Editing a minibinder against a host attachment protein

The target was a host attachment protein from Pseudomonadota, or possibly one domain of it.

Target sequence: MLSSKTLILITDSKVAKFYSSKGSHVQDLLKSIAAEKWWKMLIQKGRDNFFHKMGVSSHFFDPHHEAKENERRSFSLEIKYTLKNVLKSYPADCIVIFSEPKMLGELRKNLASEFKALIHKEINKDLTHCTLQEISGYLRNV

The 90-residue starting binder: GFGELYRLMRELLASMTDDLSKIRMTIAIEVLASLAILQGSRSPETVRGLRRFWRRFKRDLTRKYPEMADLVGPEVEQAEKEVMGVLDAL

Backbone model:
């Protein structure tokens, strides 16, 4: 069922981890990327600094629902391009995806046309904090 | 200060080999520079200059990474919007 050269993609809205796997036995973390970006942190620091000097409350700003969707879409594209790159050095013939629900929806949109033949299963679970042994356990029950 | 952080970020960029990391750091460097400029002047002339710069930057970065245009273009647009949004919040 699972290939001896399987790629495990584990993601939520904050982090994506790419593991090599021999069948259901997870072997190595190949790559990890975070959704958080330095330039957004710099913007927040800049806003806080301006508001502090002006005496204006920093509680002024609330993010919109559309802003979070855009962030998930951006991160899913980053995951897509990272996946392309990882597959060059680790040419898996089988991909299993574990992802939290909203992130999985975005991944389906961006991965479906290019990677459909490789994607074996998509599982609606956030395993981003799991050990290799725990992930292997989930793979055996797929 | 800004100058020291700017130099450190450019050194980090020079040592990077991964395209996604390079894109992220390049955008971050230009965000830092723009924030420093806006701290010094918020005149209409300064704002117009920054908008022209960000337009050229989007074009040039997208051309440098054409395979990732659907990521780079919107990311640069969002970064510019949020930089300029600091002015709107003031």
């Amino acid at each position: 069922m699972l290939s001896s050269k399987t790629l495990i993609l584990i993601t939520d809205s904050k982090v994506a981890k790419f593991y090599s796997s021999k069948g259901s036995h997870v072997q190595d973390l190949l790559k990890s990327i975070a959704a958080e970006k330095w330039w957004k942190m710099l913007i927040q620091k800049g806003r806080d600094n301006f508001f502090h000097k002006m005496g204006v409350s920093s509680h002024f700003f609330d993010p919109h629902h559309e802003a979070k969707e855009n962030e998930r879409r951006s991160f899913s594209l980053e995951i897509k391009y990272t996946l392309k790159n990882v597959l060059k050095s680790y040419p898996a013939d089988c991909i299993v995806i574990f992802s939290e629900p909203k992130m999985l929806g975005e991944l389906r949109k961006n991965l479906a046309s290019e990677f459909k033949a490789l994607i074996h299963k998509e599982i609606n679970k956030d395993l981003t904090h799991c050990t290799l042994q725990e992930i292997s356990g989930y793979l055996r029950n797929v | 200060g800004f100058g020291e952080l700017y130099r450190l970020m450019r050194e980090l960029l020079a040592s990077m080999t991964d395209d996604l990391s390079k894109i992220r750091m390049t955008i971050a460097i230009e965000v830092l520079a723009s924030l420093a400029i806006l701290q010094g002047s918020r005149s209409p002339e300064t704002v117009r200059g920054l908008r022209r710069f960000w337009r050229r930057f989007k074009r040039d970065l997208t051309r440098k990474y054409p395979e990732m245009a659907d990521l780079v273009g919107p990311e640069v647009e969002q970064a510019e919007k949020e930089v300029m949004g600091v002015l709107d919040a003031l």

The site was largely helical. One stretch of the target presented W38, W39, L42, I43, F50 and F51, and another presented L77, E78, K80 and Y81. The binder met them mainly through its second and fourth helices. All structures and binding outcomes here were computed, and none were measured. Each mutant was made by editing the best binder so far, called the working design, and was compared with it.

1. D18->M + Q78->M. Loop residue D18 grazed target N85, while Q78 in helix 4 lay against target W39. The mutant was predicted to bind about as well and was set aside. In a shifted pose, M18 found no steady partner and M78 touched target W39 and K40, with no net benefit.

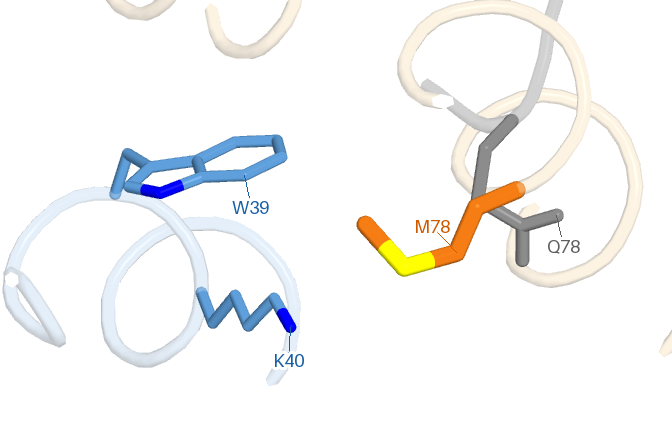
Q78->M beside target W39 and K40, with the old side chain gray, the new one orange and target residues blue. Here and below, any dashes link polar atoms that lie close in one sampled model; the discussion ignores those that don't recur across predictions.

2. Q39->K. This helix 2 glutamine brushed target N49, F50 and K53. Predicted binding hardly changed, and the glutamine stayed. The lysine put a positive charge near target K53, apparently tolerable at so loose a contact.

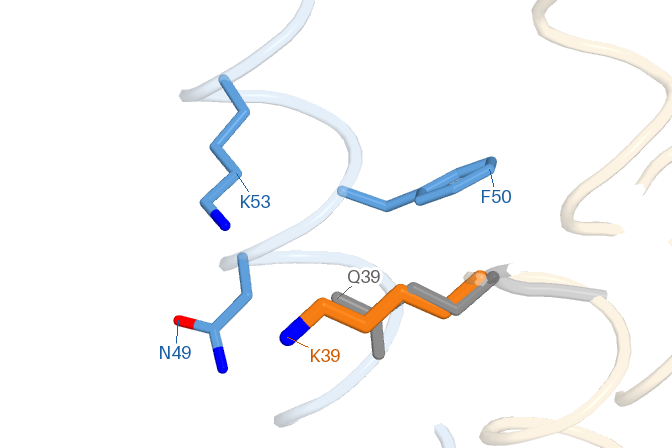
Q39->K with target N49, F50 and K53.

3. L71->Q + E75->D. In helix 4, L71 packed against target L77, E78 and Y81. E75 touched target W39 and K37, forming a salt bridge to K37 and hydrogen bonds to W39 and S74. The mutant was predicted to bind far worse and was dropped. No reliable pose emerged. Glutamine may have spoiled hydrophobic packing, or the shorter aspartate may have missed its partners.

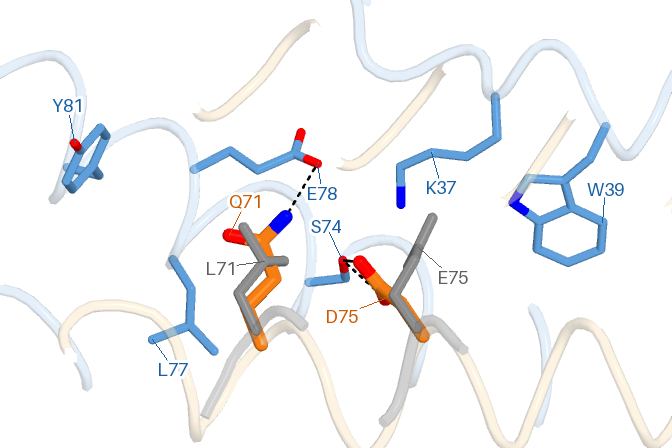
L71->Q + E75->D amid target W39, S74, L77, E78 and Y81.

4. M9->L + L71->K. M9 in helix 1 just reached target L42, and L71 rested on target L77, E78 and Y81. This pair, predicted to bind far worse, was discarded. Again the complex could not be modelled confidently. Both mutants with a polar residue at 71 pointed to a need for hydrophobic packing there, although each carried a second edit.

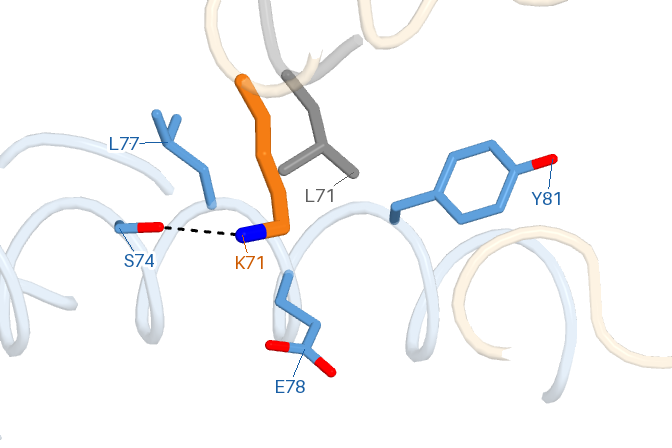
L71->K near target L77, E78 and Y81.

5. L35->H. The leucine, in helix 2, contacted target L42. The mutant was predicted to bind much as before, so leucine remained. The pose moved, and H35 lay against target R47 and F50, its ring plausibly offering comparable packing.

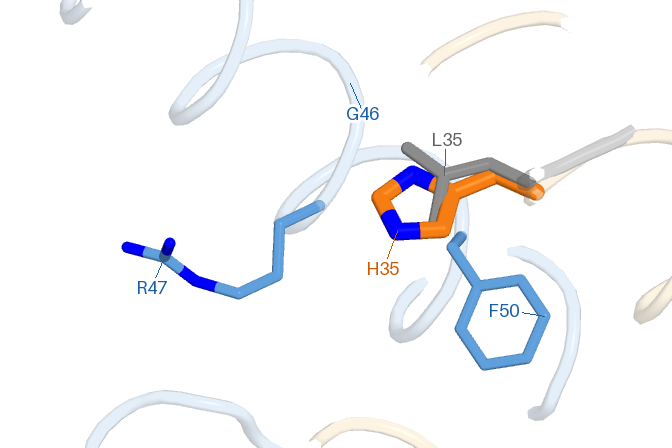
L35->H with target G46, R47 and F50, the old binder superposed on the new pose.

6. D18->E + D70->Y. D18 had only slight contact with target N85. D70 in helix 4 formed a salt bridge with target K80, and both touched and hydrogen-bonded to target Y81. Predicted to bind better, this mutant became the working design. E18 hydrogen-bonded to target Y81, while Y70 packed on target L77 and K80 and hydrogen-bonded to the Y81 backbone. The pose also shifted, bringing binder R24 onto target W38 and W39. Either edit could have supplied the gain.

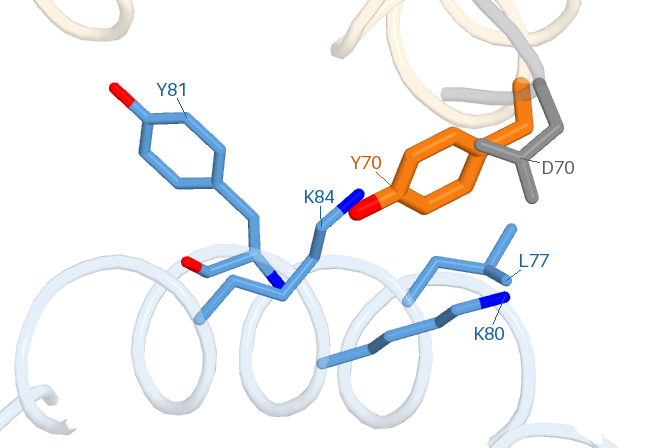
D70->Y beside target L77, K80 and Y81.

7. A28->K + E67->Q. A28 in helix 2 lightly touched target W39, L42 and I43, and loop residue E67 grazed target K84. The mutant was predicted to bind far worse and was rejected. It had no trustworthy pose. A long, charged lysine might have fitted poorly against that hydrophobic patch, though the two edits were not separated here.

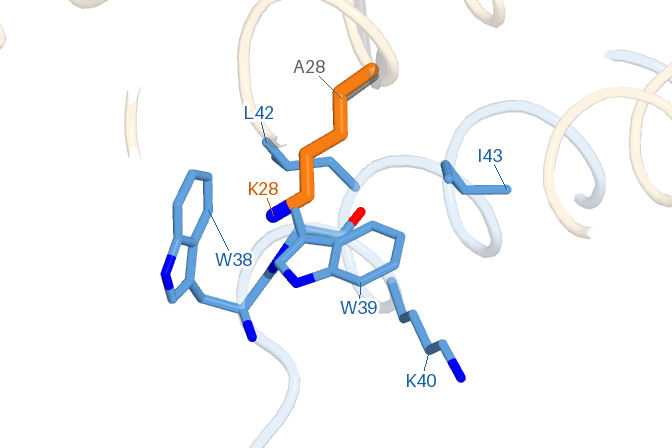
A28->K near target W39, L42 and I43, the mutant superposed on the earlier pose.

8. P74->H + G85->A. Both lay in helix 4, where P74 had no steady target contact and G85 skimmed target R47. The pair was predicted to bind better, and both edits were carried forward. H74 packed against target N70, R73, S74 and L77, hydrogen-bonding to S74 and the N70 backbone, while A85 still only skimmed R47. Elsewhere, binder E67 gained a salt bridge to target K88, and E18 lost its hydrogen bond. The histidine's contacts offered a likely explanation, but replacing either proline or glycine could also have steadied the helix.

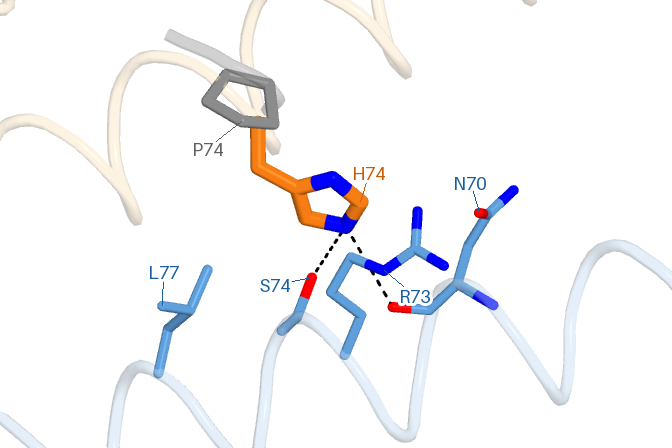
P74->H with target N70, R73, S74 and L77.

9. E67->Q. The loop glutamate now formed a salt bridge with target K88. Alone, this edit left predicted binding essentially level and was not kept. Q67 rested on target Y81 instead. That tolerance suggested A28->K had caused the loss in mutant 7, although the working design had since changed.

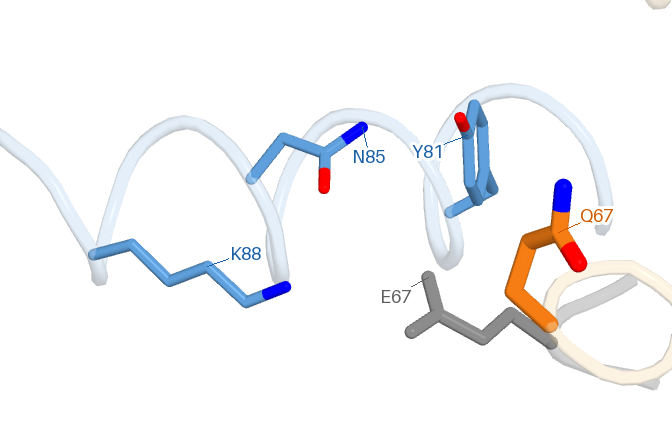
E67->Q near target Y81 and K88.

10. L5->Y + L38->F. L5 in helix 1 brushed target L42, and L38 in helix 2 packed against target F50. The mutant was predicted to bind worse, so both leucines stayed. Y5 touched target G46 and hydrogen-bonded to the L42 backbone, but F38 kept only faint contact with F50. Binder L35 and E82 also lost contacts, suggesting that the added bulk disturbed the surrounding fit.

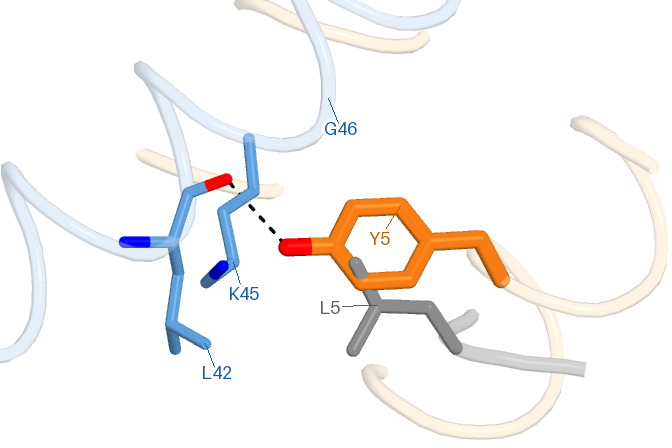
L5->Y beside target L42, K45 and G46.

11. E67->R. The loop glutamate was still paired with target K88. The mutant was predicted to bind about equally well and was not adopted. R67 sat near the like charge of K88. With neutralization and reversal both tolerated, the salt bridge probably contributed little.

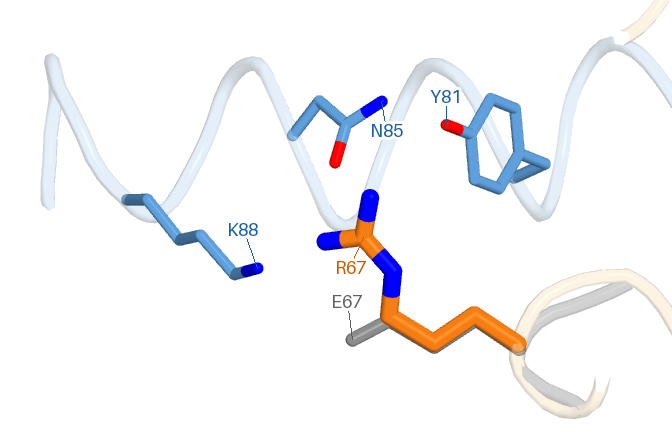
E67->R near target Y81 and K88.

12. Y70->D. By now the helix 4 tyrosine only grazed target L77. Restoring aspartate gave a mutant that was predicted to bind better, and it became the working design. D70 packed against target L77 and recovered the salt bridge to K80, probably worth more than a loosely placed ring. The gain in mutant 6 may therefore have come from D18->E, or tyrosine may have suited only that earlier design.

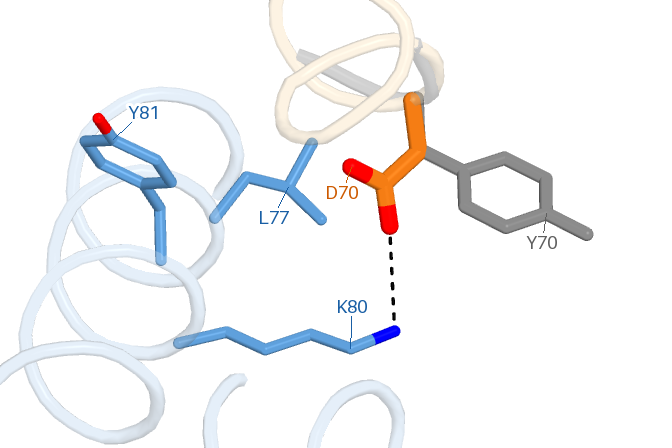
Y70->D with target L77, K80 and Y81.

13. Q78->W. The helix 4 glutamine now touched and hydrogen-bonded to target N70. Predicted binding was little altered, and the edit was set aside. W78 spread across target W39, K40, N70 and E71, but binder L5, M9 and L32 lost contacts, perhaps offsetting the larger surface.

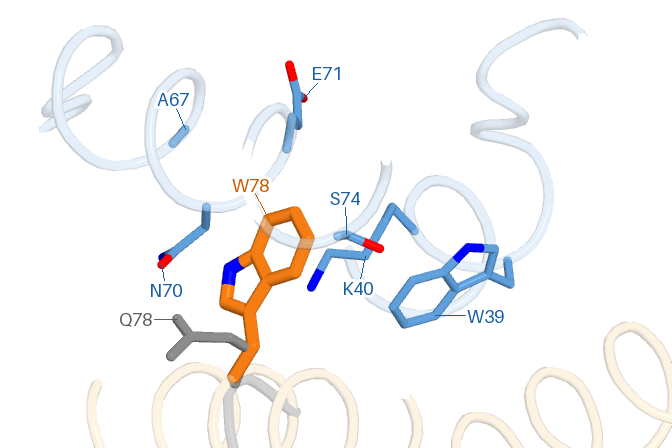
Q78->W among target W39, K40, N70 and E71.

14. Q78->T. The same glutamine, with its hydrogen bond to target N70, was shortened. This mutant was predicted to bind similarly, so glutamine remained. T78 touched N70 without the hydrogen bond. Having accepted methionine, tryptophan and threonine, the position appeared permissive.

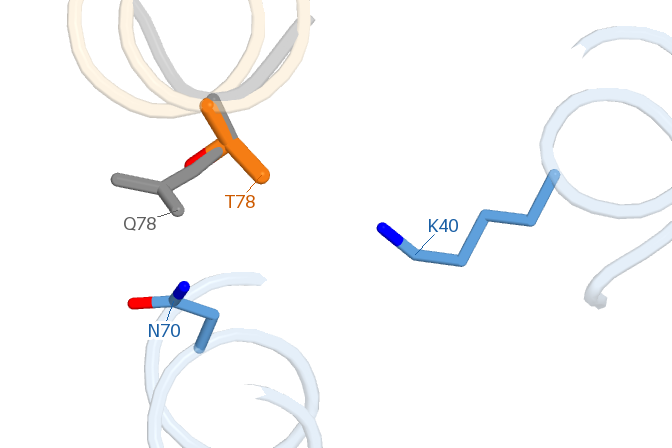
Q78->T near target K40 and N70.

15. V31->T + E75->P. V31 in helix 2 packed against target I43, while E75 in helix 4 touched target W39 and hydrogen-bonded to S74. The pair was predicted to bind worse and was dropped. T31 and P75 kept the packing, but the hydrogen bond vanished, and binder D70, L71 and H74 lost contacts. Proline may have distorted the helix, or threonine's hydroxyl may have suited I43 poorly.

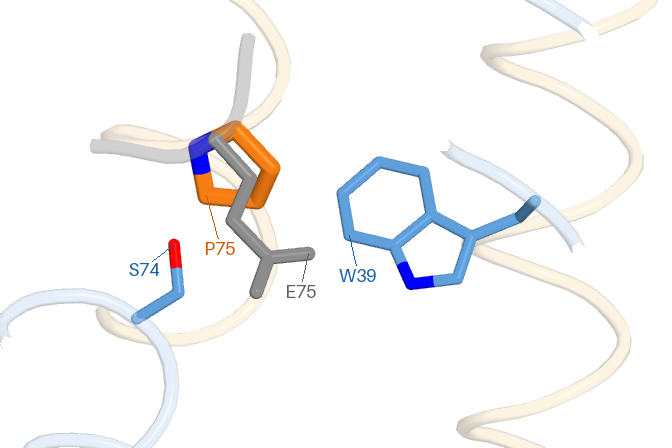
E75->P beside target W39 and S74.

16. L5->Y + E82->W. L5 now rested on target K45. E82 in helix 4 packed against target I43 and engaged R47 through a salt bridge and a backbone hydrogen bond. Predicted to bind worse, the mutant was discarded. Y5 only brushed target L42 and K45. W82 touched target I43, Q44 and R47 and kept the hydrogen bond, but gave up the charge pair. That loss may have mattered, though L5->Y had also been present in the setback of mutant 10.

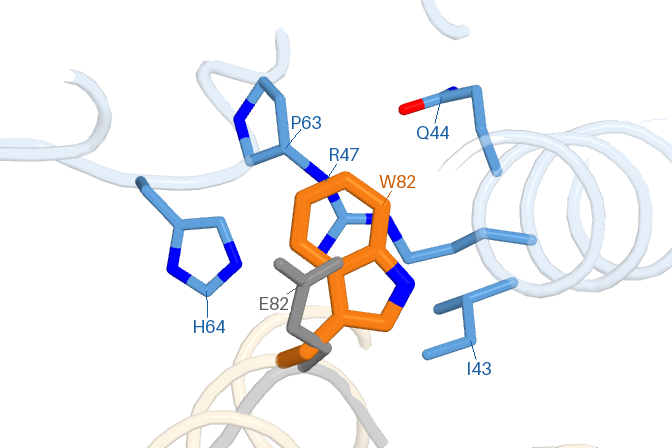
E82->W with target I43, Q44 and R47.

17. H74->Y + V86->Q. In helix 4, H74 lay against target N70, R73, S74 and L77, with a hydrogen bond to the N70 backbone, and V86 packed against target R47, F50 and F51. The mutant was predicted to bind worse and was not kept. Y74 retained most of those partners and hydrogen-bonded to N70, whereas Q86 lost F50. A polar group beside the phenylalanines was a plausible cause, but neither edit was tested alone.

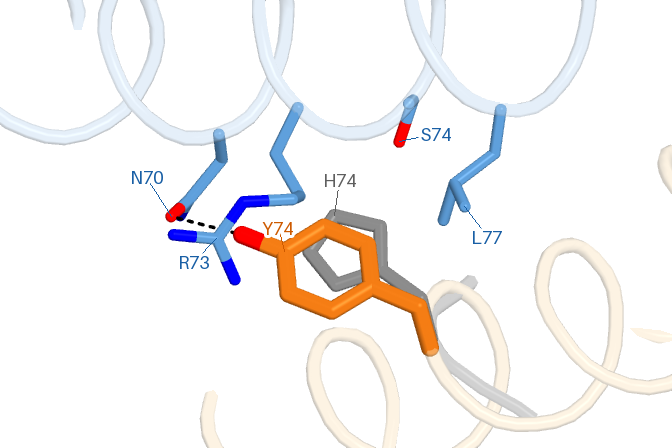
H74->Y amid target N70, R73, S74 and L77.

18. M16->D + L35->D. Loop residue M16 grazed target W38, and L35 in helix 2 now covered target G46, R47 and F50. These edits were predicted to make the design bind worse and were rejected. D16 had no steady partner. D35 formed a salt bridge with target R47 but left G46 and F50. Since histidine had been tolerated at 35, lost packing surface may have outweighed the new charge pair, although M16->D could have contributed.

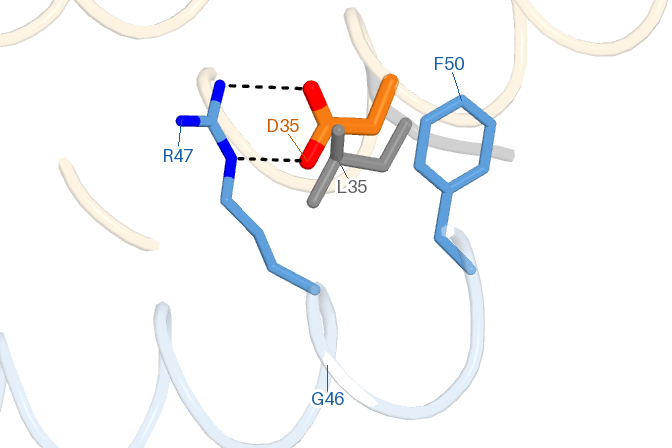
L35->D with target G46, R47 and F50.

The best design overall was mutant 12, which carried D18->E + P74->H + G85->A and was predicted to bind far better than the start, with a confidently modelled interface.

Final sequence: GFGELYRLMRELLASMTEDLSKIRMTIAIEVLASLAILQGSRSPETVRGLRRFWRRFKRDLTRKYPEMADLVGHEVEQAEKEVMAVLDAL

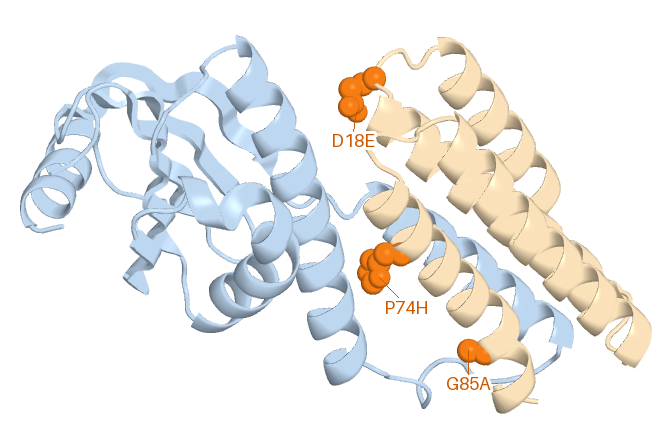
The final complex, with the target pale blue, the binder pale orange and side chains that differ from the start as orange spheres.

For this target, the predictions favored hydrophobic packing supported by a few well-placed polar groups. Binder L71 lay against target S74, L77 and E78, V31 met I43, and L35, V86 and L90 gathered around F50. Histidine at binder position 74 combined packing with a hydrogen bond to target N70, and glutamate at 75 hydrogen-bonded to target S74. Acidic residues at binder positions 70 and 82 complemented target K80 and R47, with the clearest evidence at 70, while binder R24 spanned target W38, W39 and E78. Binder positions 67 and 78 tolerated varied chemistry.

The predictions argued most strongly against polar residues at binder position 71 and lysine at 28. They also cautioned against tyrosine at 5, aspartate at 35, proline at 75, tryptophan at 82 and glutamine at 86. All these warnings rested on paired edits, so the blame for any one residue remained an inference.